# Antibody variants against ribosomal protein mL53

The target is large ribosomal subunit protein mL53 from Schizosaccharomyces pombe.

Target sequence: MIFGYINKLSILNVNPFSKASQSAKLLLAVASKETSNSLYGLNLITSLASKDTNSKPSVEVVYKDGKKLTVDPTKMNIGRLTELIDDYSKTLKFKEMMQK

Starting Fv, numbered sequentially along each chain: VH: EVQLVESGGGLVQPGGSLRLSCAASGFTFDYFSMNWVRQAPGKGLEWVGEIPNDDLSYTTHYAESVKGRFTISRDDSKNSLYLQMNSLKTEDTAVYYCARLDGGPYSDDDPDDDINPWGQGTTVTVSS VL: DIVMTQTPLSLSVTPGQPASISCKSSQSVEFFGLVTFLNWVLQKPGQSPQRLIYEGSKQDSGVPDRFSGSGSGTDFTLKISRVEAEDVGVYYCMQTLNRPTFGQGTKLEIK

Folding the sequences together gives this model.
Amino acid sequence: MIFGYINKLSILNVNPFSKASQSAKLLLAVASKETSNSLYGLNLITSLASKDTNSKPSVEVVYKDGKKLTVDPTKMNIGRLTELIDDYSKTLKFKEMMQK
Amino acid sequence: EVQLVESGGGLVQPGGSLRLSCAASGFTFDYFSMNWVRQAPGKGLEWVGEIPNDDLSYTTHYAESVKGRFTISRDDSKNSLYLQMNSLKTEDTAVYYCARLDGGPYSDDDPDDDINPWGQGTTVTVSS
Amino acid sequence: DIVMTQTPLSLSVTPGQPASISCKSSQSVEFFGLVTFLNWVLQKPGQSPQRLIYEGSKQDSGVPDRFSGSGSGTDFTLKISRVEAEDVGVYYCMQTLNRPTFGQGTKLEIK
Repeated sequence: MIFGYINKLSILNVNPFSKASQSAKLLLAVASKETSNSLYGLNLITSLASKDTNSKPSVEVVYKDGKKLTVDPTKMNIGRLTELIDDYSKTLKFKEMMQK
Repeated sequence: EVQLVESGGGLVQPGGSLRLSCAASGFTFDYFSMNWVRQAPGKGLEWVGEIPNDDLSYTTHYAESVKGRFTISRDDSKNSLYLQMNSLKTEDTAVYYCARLDGGPYSDDDPDDDINPWGQGTTVTVSS
Repeated sequence: DIVMTQTPLSLSVTPGQPASISCKSSQSVEFFGLVTFLNWVLQKPGQSPQRLIYEGSKQDSGVPDRFSGSGSGTDFTLKISRVEAEDVGVYYCMQTLNRPTFGQGTKLEIK
């Protein structure tokens, strides 16, 4: 996971007892560890699913250049979710390297 | 019952083309990434490529040995996976399997989301 | 690509005896110590492959208790506590952290 190019990560409506929330729970676990280990931490926003069982988990990423990515974490495993999030971070890393 | 059934194998000359099909049933096909895996005679399993679901934009990936020659596609309305093989070489001779290989995505409503079904395979022979 | 290396490549076992197969990956197949993307697959003679173990150590439905998986990071082991005649075939480790890759296979035979 590349967190250095992300301003805000929102992991919303997580149901800890649902298989459908598995990728969201795993992403939350990784992001929470990174936040505790960083001097200038990721802005991590989280919420648990309400009593309303119709709430769907969601992942929203705001990158340091202002680009937003919204992902349905119920449609992919954690490996694919992190790759999708990292893809844009890799482009920002490449641009930073090219600018000297 | 979860099933994957490959078809379209046969004998083809080097430089030729062949299109394989995989019919899926018994699970929510459009949720899952689908894979082609091959096995040359007397050899081990080799991953050929994948096509993920719509949420991952159907973005295909291929083994280096087949890039530029093979194309994976899917038709979610027909529960079908396809492999278009062009510029075939003798080293492409194998049994071709379609398979679900990922652990996930998971659903609370689908008891079959934790399995990795494989088809029975279809044989491709590339020979002069 | 993550290279998967199995040892041994061939194994001949007396029925009732244990067997052990090692799998080593060229890089970690664990996601931050939370999920292990390591599977064990058996291909019996004349059959399609079938998964036995997922997430490094979890048994698939219907898999006998004599099969167990263990390991972490880059080093994984499949153990069969008491080999039976029906266990013959080729065993593969497979990683699914990224594009799937397979070990070379370990052929299990009965003496």

All structures and binding effects described here are computed predictions, not laboratory measurements.

## Round 1: arginine in place of VH Pro52

This swap is predicted to impair binding. The proline only grazes target Arg80, whereas arginine reaches target Glu83 for a salt bridge. It also brings a positive charge beside Arg80, which loses its bridge to VH Glu50, and those costs probably outweigh the gain here.

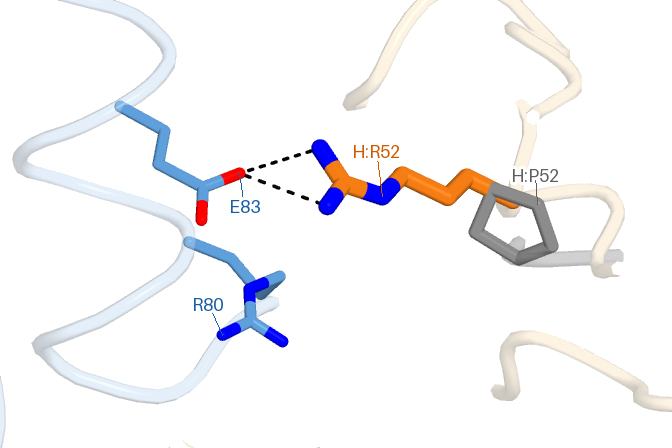
Arginine in place of VH Pro52 by target Arg80 and Glu83, with the old side chain gray, the new one orange and target residues blue. Throughout, dashed lines are the polar contacts of just the one model drawn; the text goes by what most predictions agree on, which may be fewer bonds.

## Round 2: glycine in place of VH Asp55

Predicted binding is weaker than for the starting design. Although it sits near the like-charged target Asp72, the aspartate lies against target Lys75 and pairs with its charge. Glycine can do neither. VH Asp54 takes over the salt bridge, apparently without making up the loss.

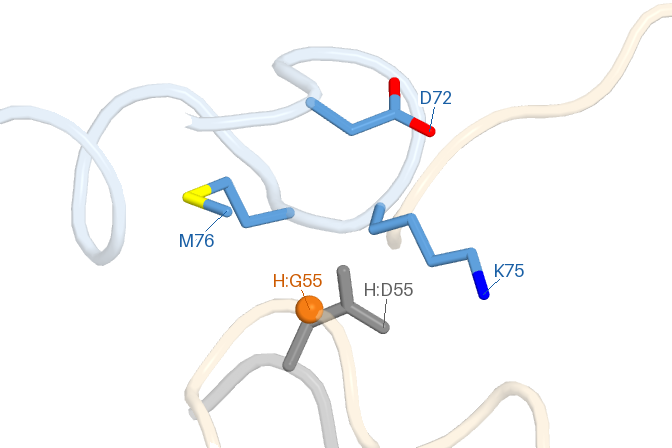
Glycine in place of VH Asp55, with target Asp72, Lys75 and Met76.

## Round 3: valine in place of VH Leu56, lysine in place of VL Leu34, glutamine in place of VL Phe37

These swaps are predicted to impair binding severely. The original side chains cover target Met76, Arg80, Leu26 and Ile78, a largely hydrophobic set. Shorter or polar replacements plausibly suit it poorly, but the variant cannot be placed reliably, so its contacts are unknown.

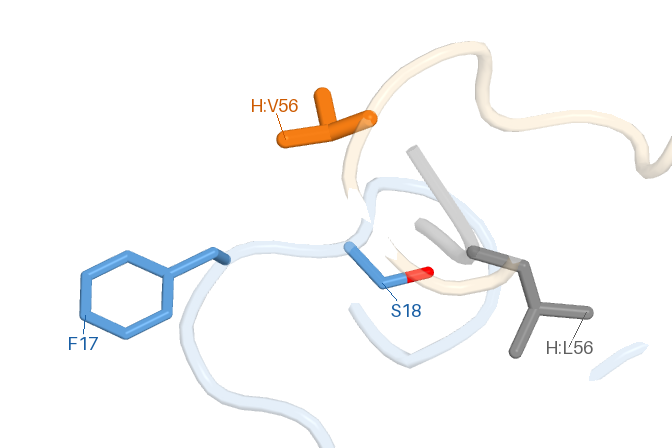
Valine in place of VH Leu56, with the old binder overlaid on the new pose, near target Phe17 and Ser18.

## Round 4: tyrosine in place of VH Pro105 and VL Phe37, leucine in place of VL Phe31

The combination gives weaker predicted binding, so the start remains the best design so far. VH Tyr105 keeps the proline's contact with target Lys75 but not Met76. VL Leu31 holds target Ile78 while giving up Val30 and Thr82, and VL Tyr37 adds a hydrogen bond to the backbone of target Gly79. This round alone cannot apportion the loss.

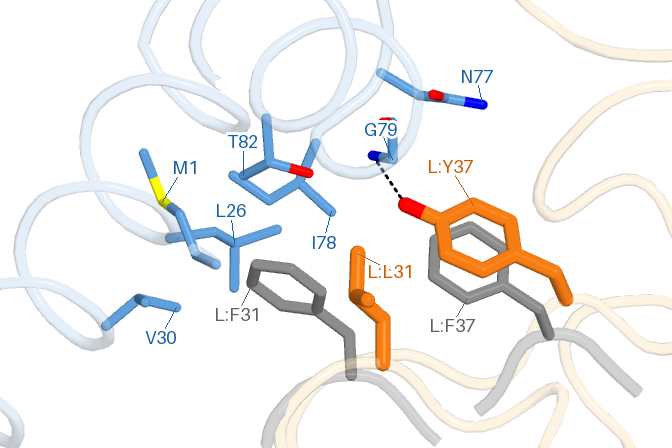
Leucine in place of VL Phe31 and tyrosine in place of VL Phe37, with target Val30, Asn77, Ile78, Gly79 and Thr82.

## Round 5: leucine in place of VL Phe31

Alone, the leucine is predicted to improve binding slightly, and it is carried forward. It again keeps only target Ile78, but VL Phe32 now reaches target Ile78 and Thr82, and VL Val35 also meets Ile78. The smaller side chain may let its neighbours settle onto this patch.

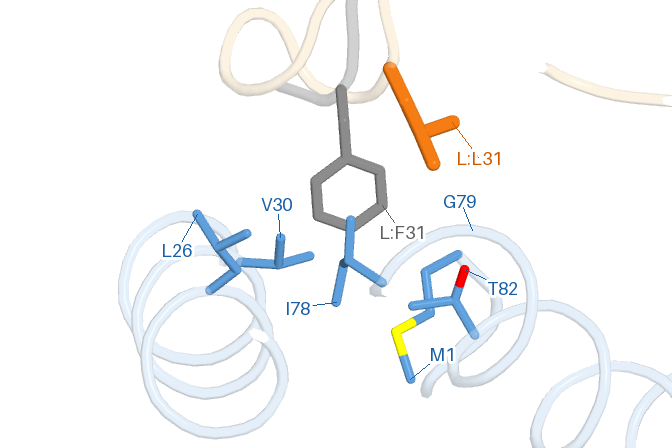
Leucine in place of VL Phe31, with target Val30, Ile78 and Thr82.

## Round 6: arginine in place of VH Pro52, tyrosine in place of VL Phe32

Predicted binding is slightly stronger, and both swaps stay. VL Tyr32 preserves the ring's contacts with target Met1, Val30, Ile78 and Thr82 and adds a hydrogen bond to Thr82. VH Arg52 bridges to target Glu83 and now rests against Arg80, which loses its bonds to VH Ser33 and Glu50. Round 1 suggests that the tyrosine supplies the gain, but it is not tested alone.

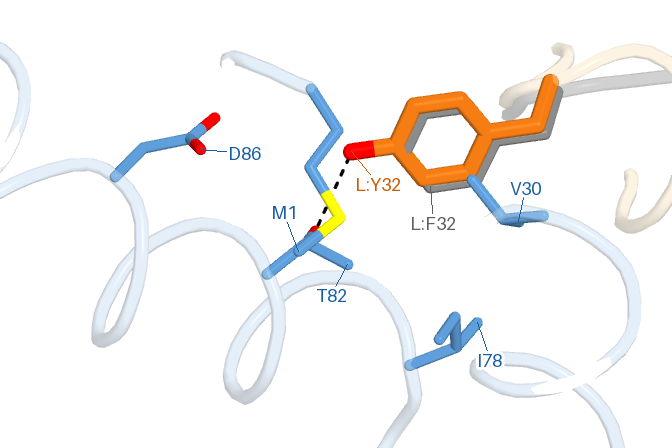
Tyrosine in place of VL Phe32, with target Met1, Val30, Ile78 and Thr82.

## Round 7: lysine in place of VH Tyr31, alanine in place of VH Ser33

Against the best design so far, this pair is predicted to impair binding. Neither serine nor alanine at VH 33 holds a steady contact here. The likelier cause is VH 31, where a ring lying against target Lys75 gives way to a like-charged lysine that hardly engages it.

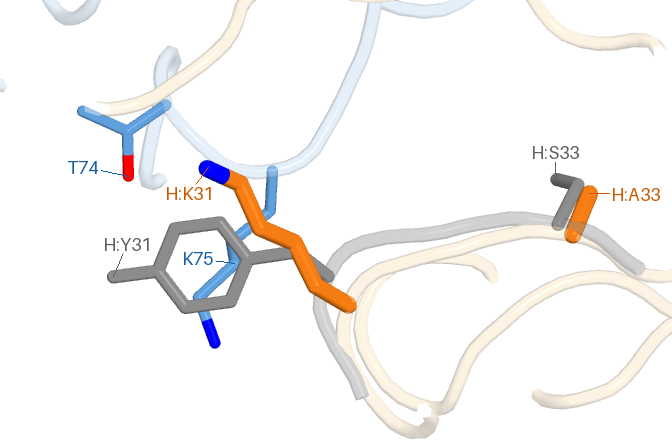
Lysine in place of VH Tyr31 and alanine in place of VH Ser33, with target Thr74 and Lys75.

## Round 8: aspartate in place of VH Gly103, tyrosine in place of VL Phe37, arginine in place of VL Asn98

Here predicted binding is much weaker. All three original residues only skim the target. VL Tyr37 bonds to the backbone of target Gly79, while neither new charge finds a lasting target partner. VH Tyr31 and Asn53 both let go of target Lys75, so the damage may be indirect.

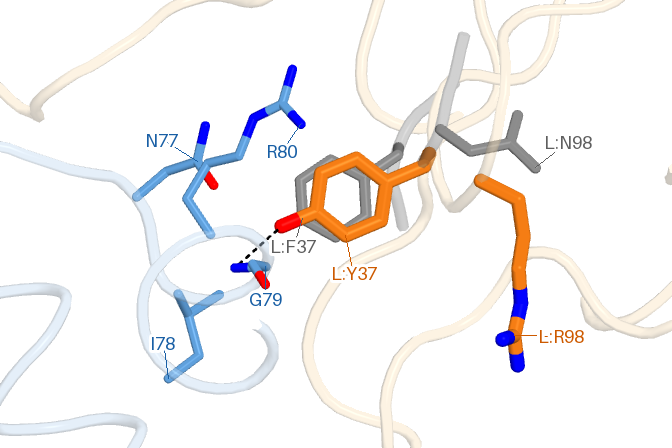
Tyrosine in place of VL Phe37 and arginine in place of VL Asn98, with target Asn77, Ile78, Gly79 and Arg80.

## Round 9: tyrosine in place of VH Pro105 and VL Phe37, arginine in place of VL Asn98

The trio is predicted to impair binding. VL Tyr37 again bonds to target Gly79, and VL Arg98 stays unengaged. VH Tyr105 leaves the proline's site on target Lys75 and Met76 for Lys19, while VH Tyr106 loses target Lys19 and Gln22, suggesting an unhelpful shift of CDR-H3.

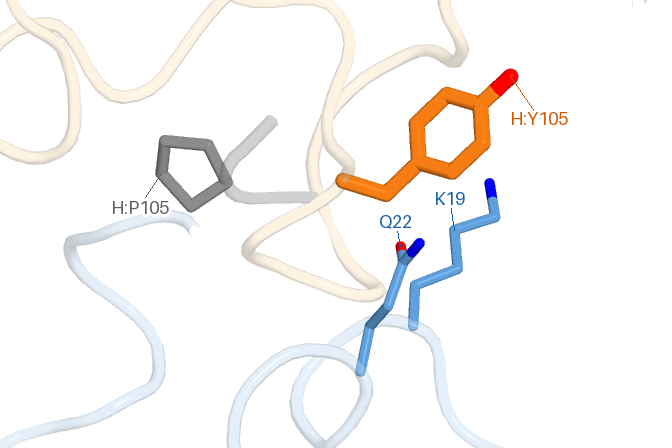
Tyrosine in place of VH Pro105, with the old binder overlaid on the new pose, near target Lys19 and Gln22.

## Round 10: glutamine in place of VH Asp113

Predicted binding is essentially unchanged, and the swap is not kept. The aspartate's salt bridge to target Lys19 disappears, and glutamine makes no stable contact. That bridge seems dispensable, perhaps because VH Asp108 now leans against the same lysine.

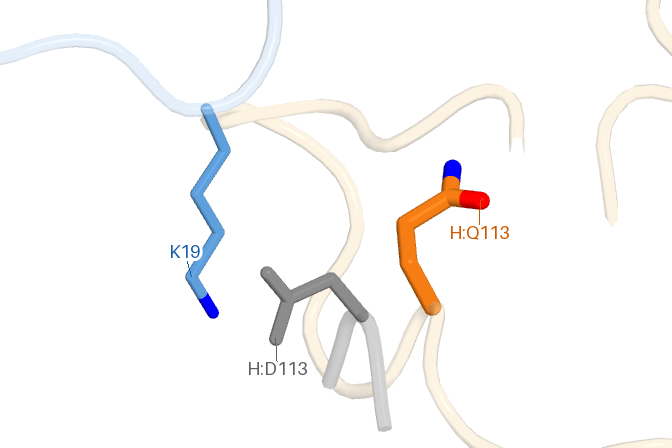
Glutamine in place of VH Asp113, with target Lys19.

## Round 11: lysine in place of VH Ser57, aspartate in place of VH Gly103, arginine in place of VL Gln59

Together these are predicted to improve binding, and all three join the best design so far. VH Asp103 makes a backbone hydrogen bond with target Asn77, which the glycine only brushes. VH Lys57 just reaches target Leu84, and VL 59 stays off the target. Meanwhile target Lys19 trades its salt bridge from VH Asp113 to Asp114 and gains a backbone hydrogen bond with VH Ser107. A better-seated CDR-H3 may explain the gain, but no swap is isolated, and Asp103 also features in round 8.

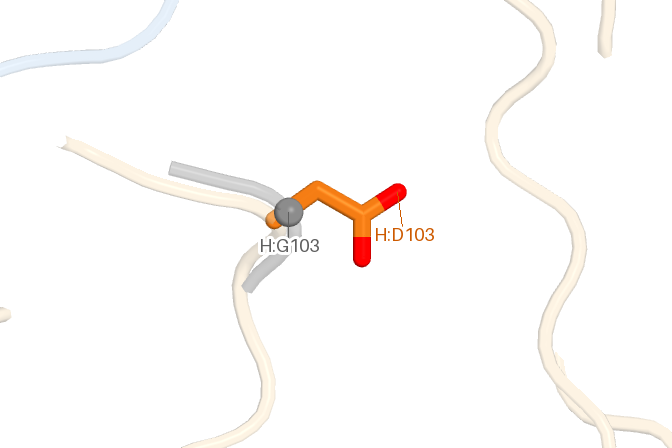
Aspartate in place of VH Gly103, with no target residue close enough to draw.

## Round 12: tyrosine in place of VH Pro105

By itself, this swap leaves predicted binding slightly weaker. Tyrosine keeps the proline's contacts with target Lys75 and Met76 and adds Asn77. However, VH Ser107 loses its bond to target Lys19 and VH Asp108 releases target Ser18, so loop rearrangement may offset the extra packing.

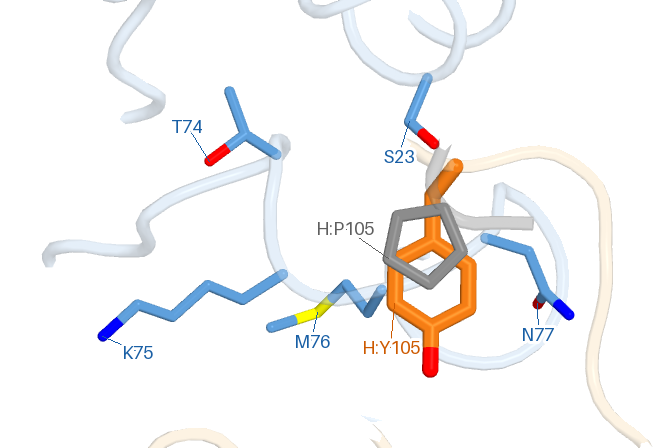
Tyrosine in place of VH Pro105, with target Lys75, Met76 and Asn77.

## Round 13: tyrosine in place of VH Asp108 and VH Asp114

The two tyrosines are predicted to impair binding slightly. VH 108 exchanges hydrogen bonds with target Ser18 and Lys19 for packing against target Ala20, Lys56, Pro57 and Thr74. VH 114 still touches Lys19 but cannot form a salt bridge. The new packing seems to repay most of the lost polar contacts.

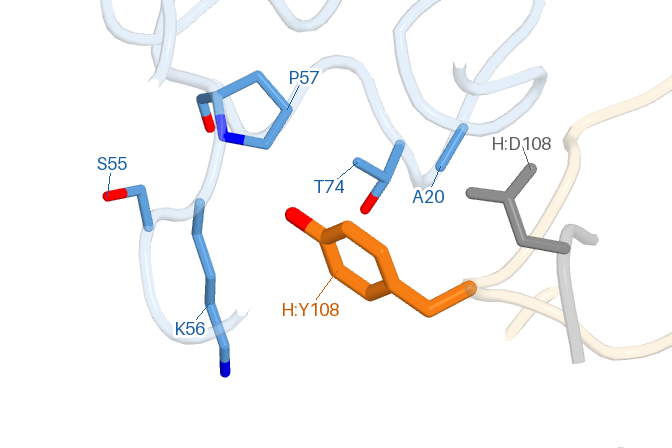
Tyrosine in place of VH Asp108, with the old binder overlaid on the new pose, near target Ala20, Lys56, Pro57 and Thr74.

## Round 14: glutamine in place of VH Pro105

Predicted binding holds about level, and the proline stays. Glutamine retains the contacts with target Lys75 and Met76, adds Asn77, and hydrogen-bonds to the backbone of Thr74 and Lys75. The contacts with target Ser18 and Lys19 lost in round 12 go again, but here the new bonds may compensate.

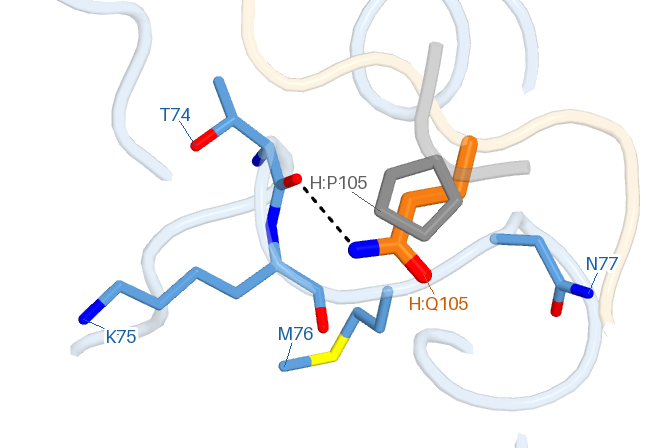
Glutamine in place of VH Pro105, with target Thr74, Lys75, Met76 and Asn77.

## The resulting design and what the predictions favor

The round 11 variant is best overall, with far stronger predicted binding than the start. It carries VH Arg52, Lys57 and Asp103, and VL Leu31, Tyr32 and Arg59.

Final sequence: VH: EVQLVESGGGLVQPGGSLRLSCAASGFTFDYFSMNWVRQAPGKGLEWVGEIRNDDLKYTTHYAESVKGRFTISRDDSKNSLYLQMNSLKTEDTAVYYCARLDDGPYSDDDPDDDINPWGQGTTVTVSS VL: DIVMTQTPLSLSVTPGQPASISCKSSQSVELYGLVTFLNWVLQKPGQSPQRLIYEGSKRDSGVPDRFSGSGSGTDFTLKISRVEAEDVGVYYCMQTLNRPTFGQGTKLEIK

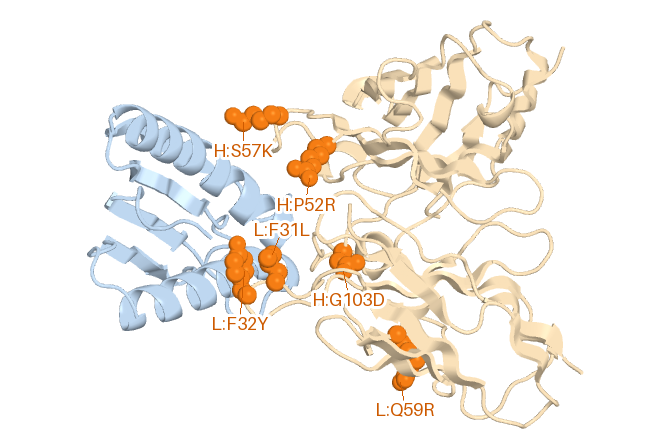
The final complex, with the target pale blue, the binder pale orange and side chains that differ from the start as orange spheres.

The predictions favor hydrophobic CDR-L1 side chains over target Met1, Leu26, Val30 and Ile78: VL Leu31, Leu34 and Val35, plus a ring at VL 32 that can hydrogen-bond to target Thr82. Around target Lys75 and Met76, they favor an aromatic at VH 31, an acid at VH 55, leucine at VH 56, and proline or glutamine at VH 105. Acidic CDR-H3 residues suit the basic sites, with VH Asp102 at target Arg80, and VH Asp108 and Asp114 around target Lys19.

They disfavor stripping Lys75 of its partners and, mildly, adding tyrosines to CDR-H3. Polar replacements on the hydrophobic patch, tyrosine at VL 37 and arginine at VL 98 also look best avoided, though each is tested only alongside other swaps.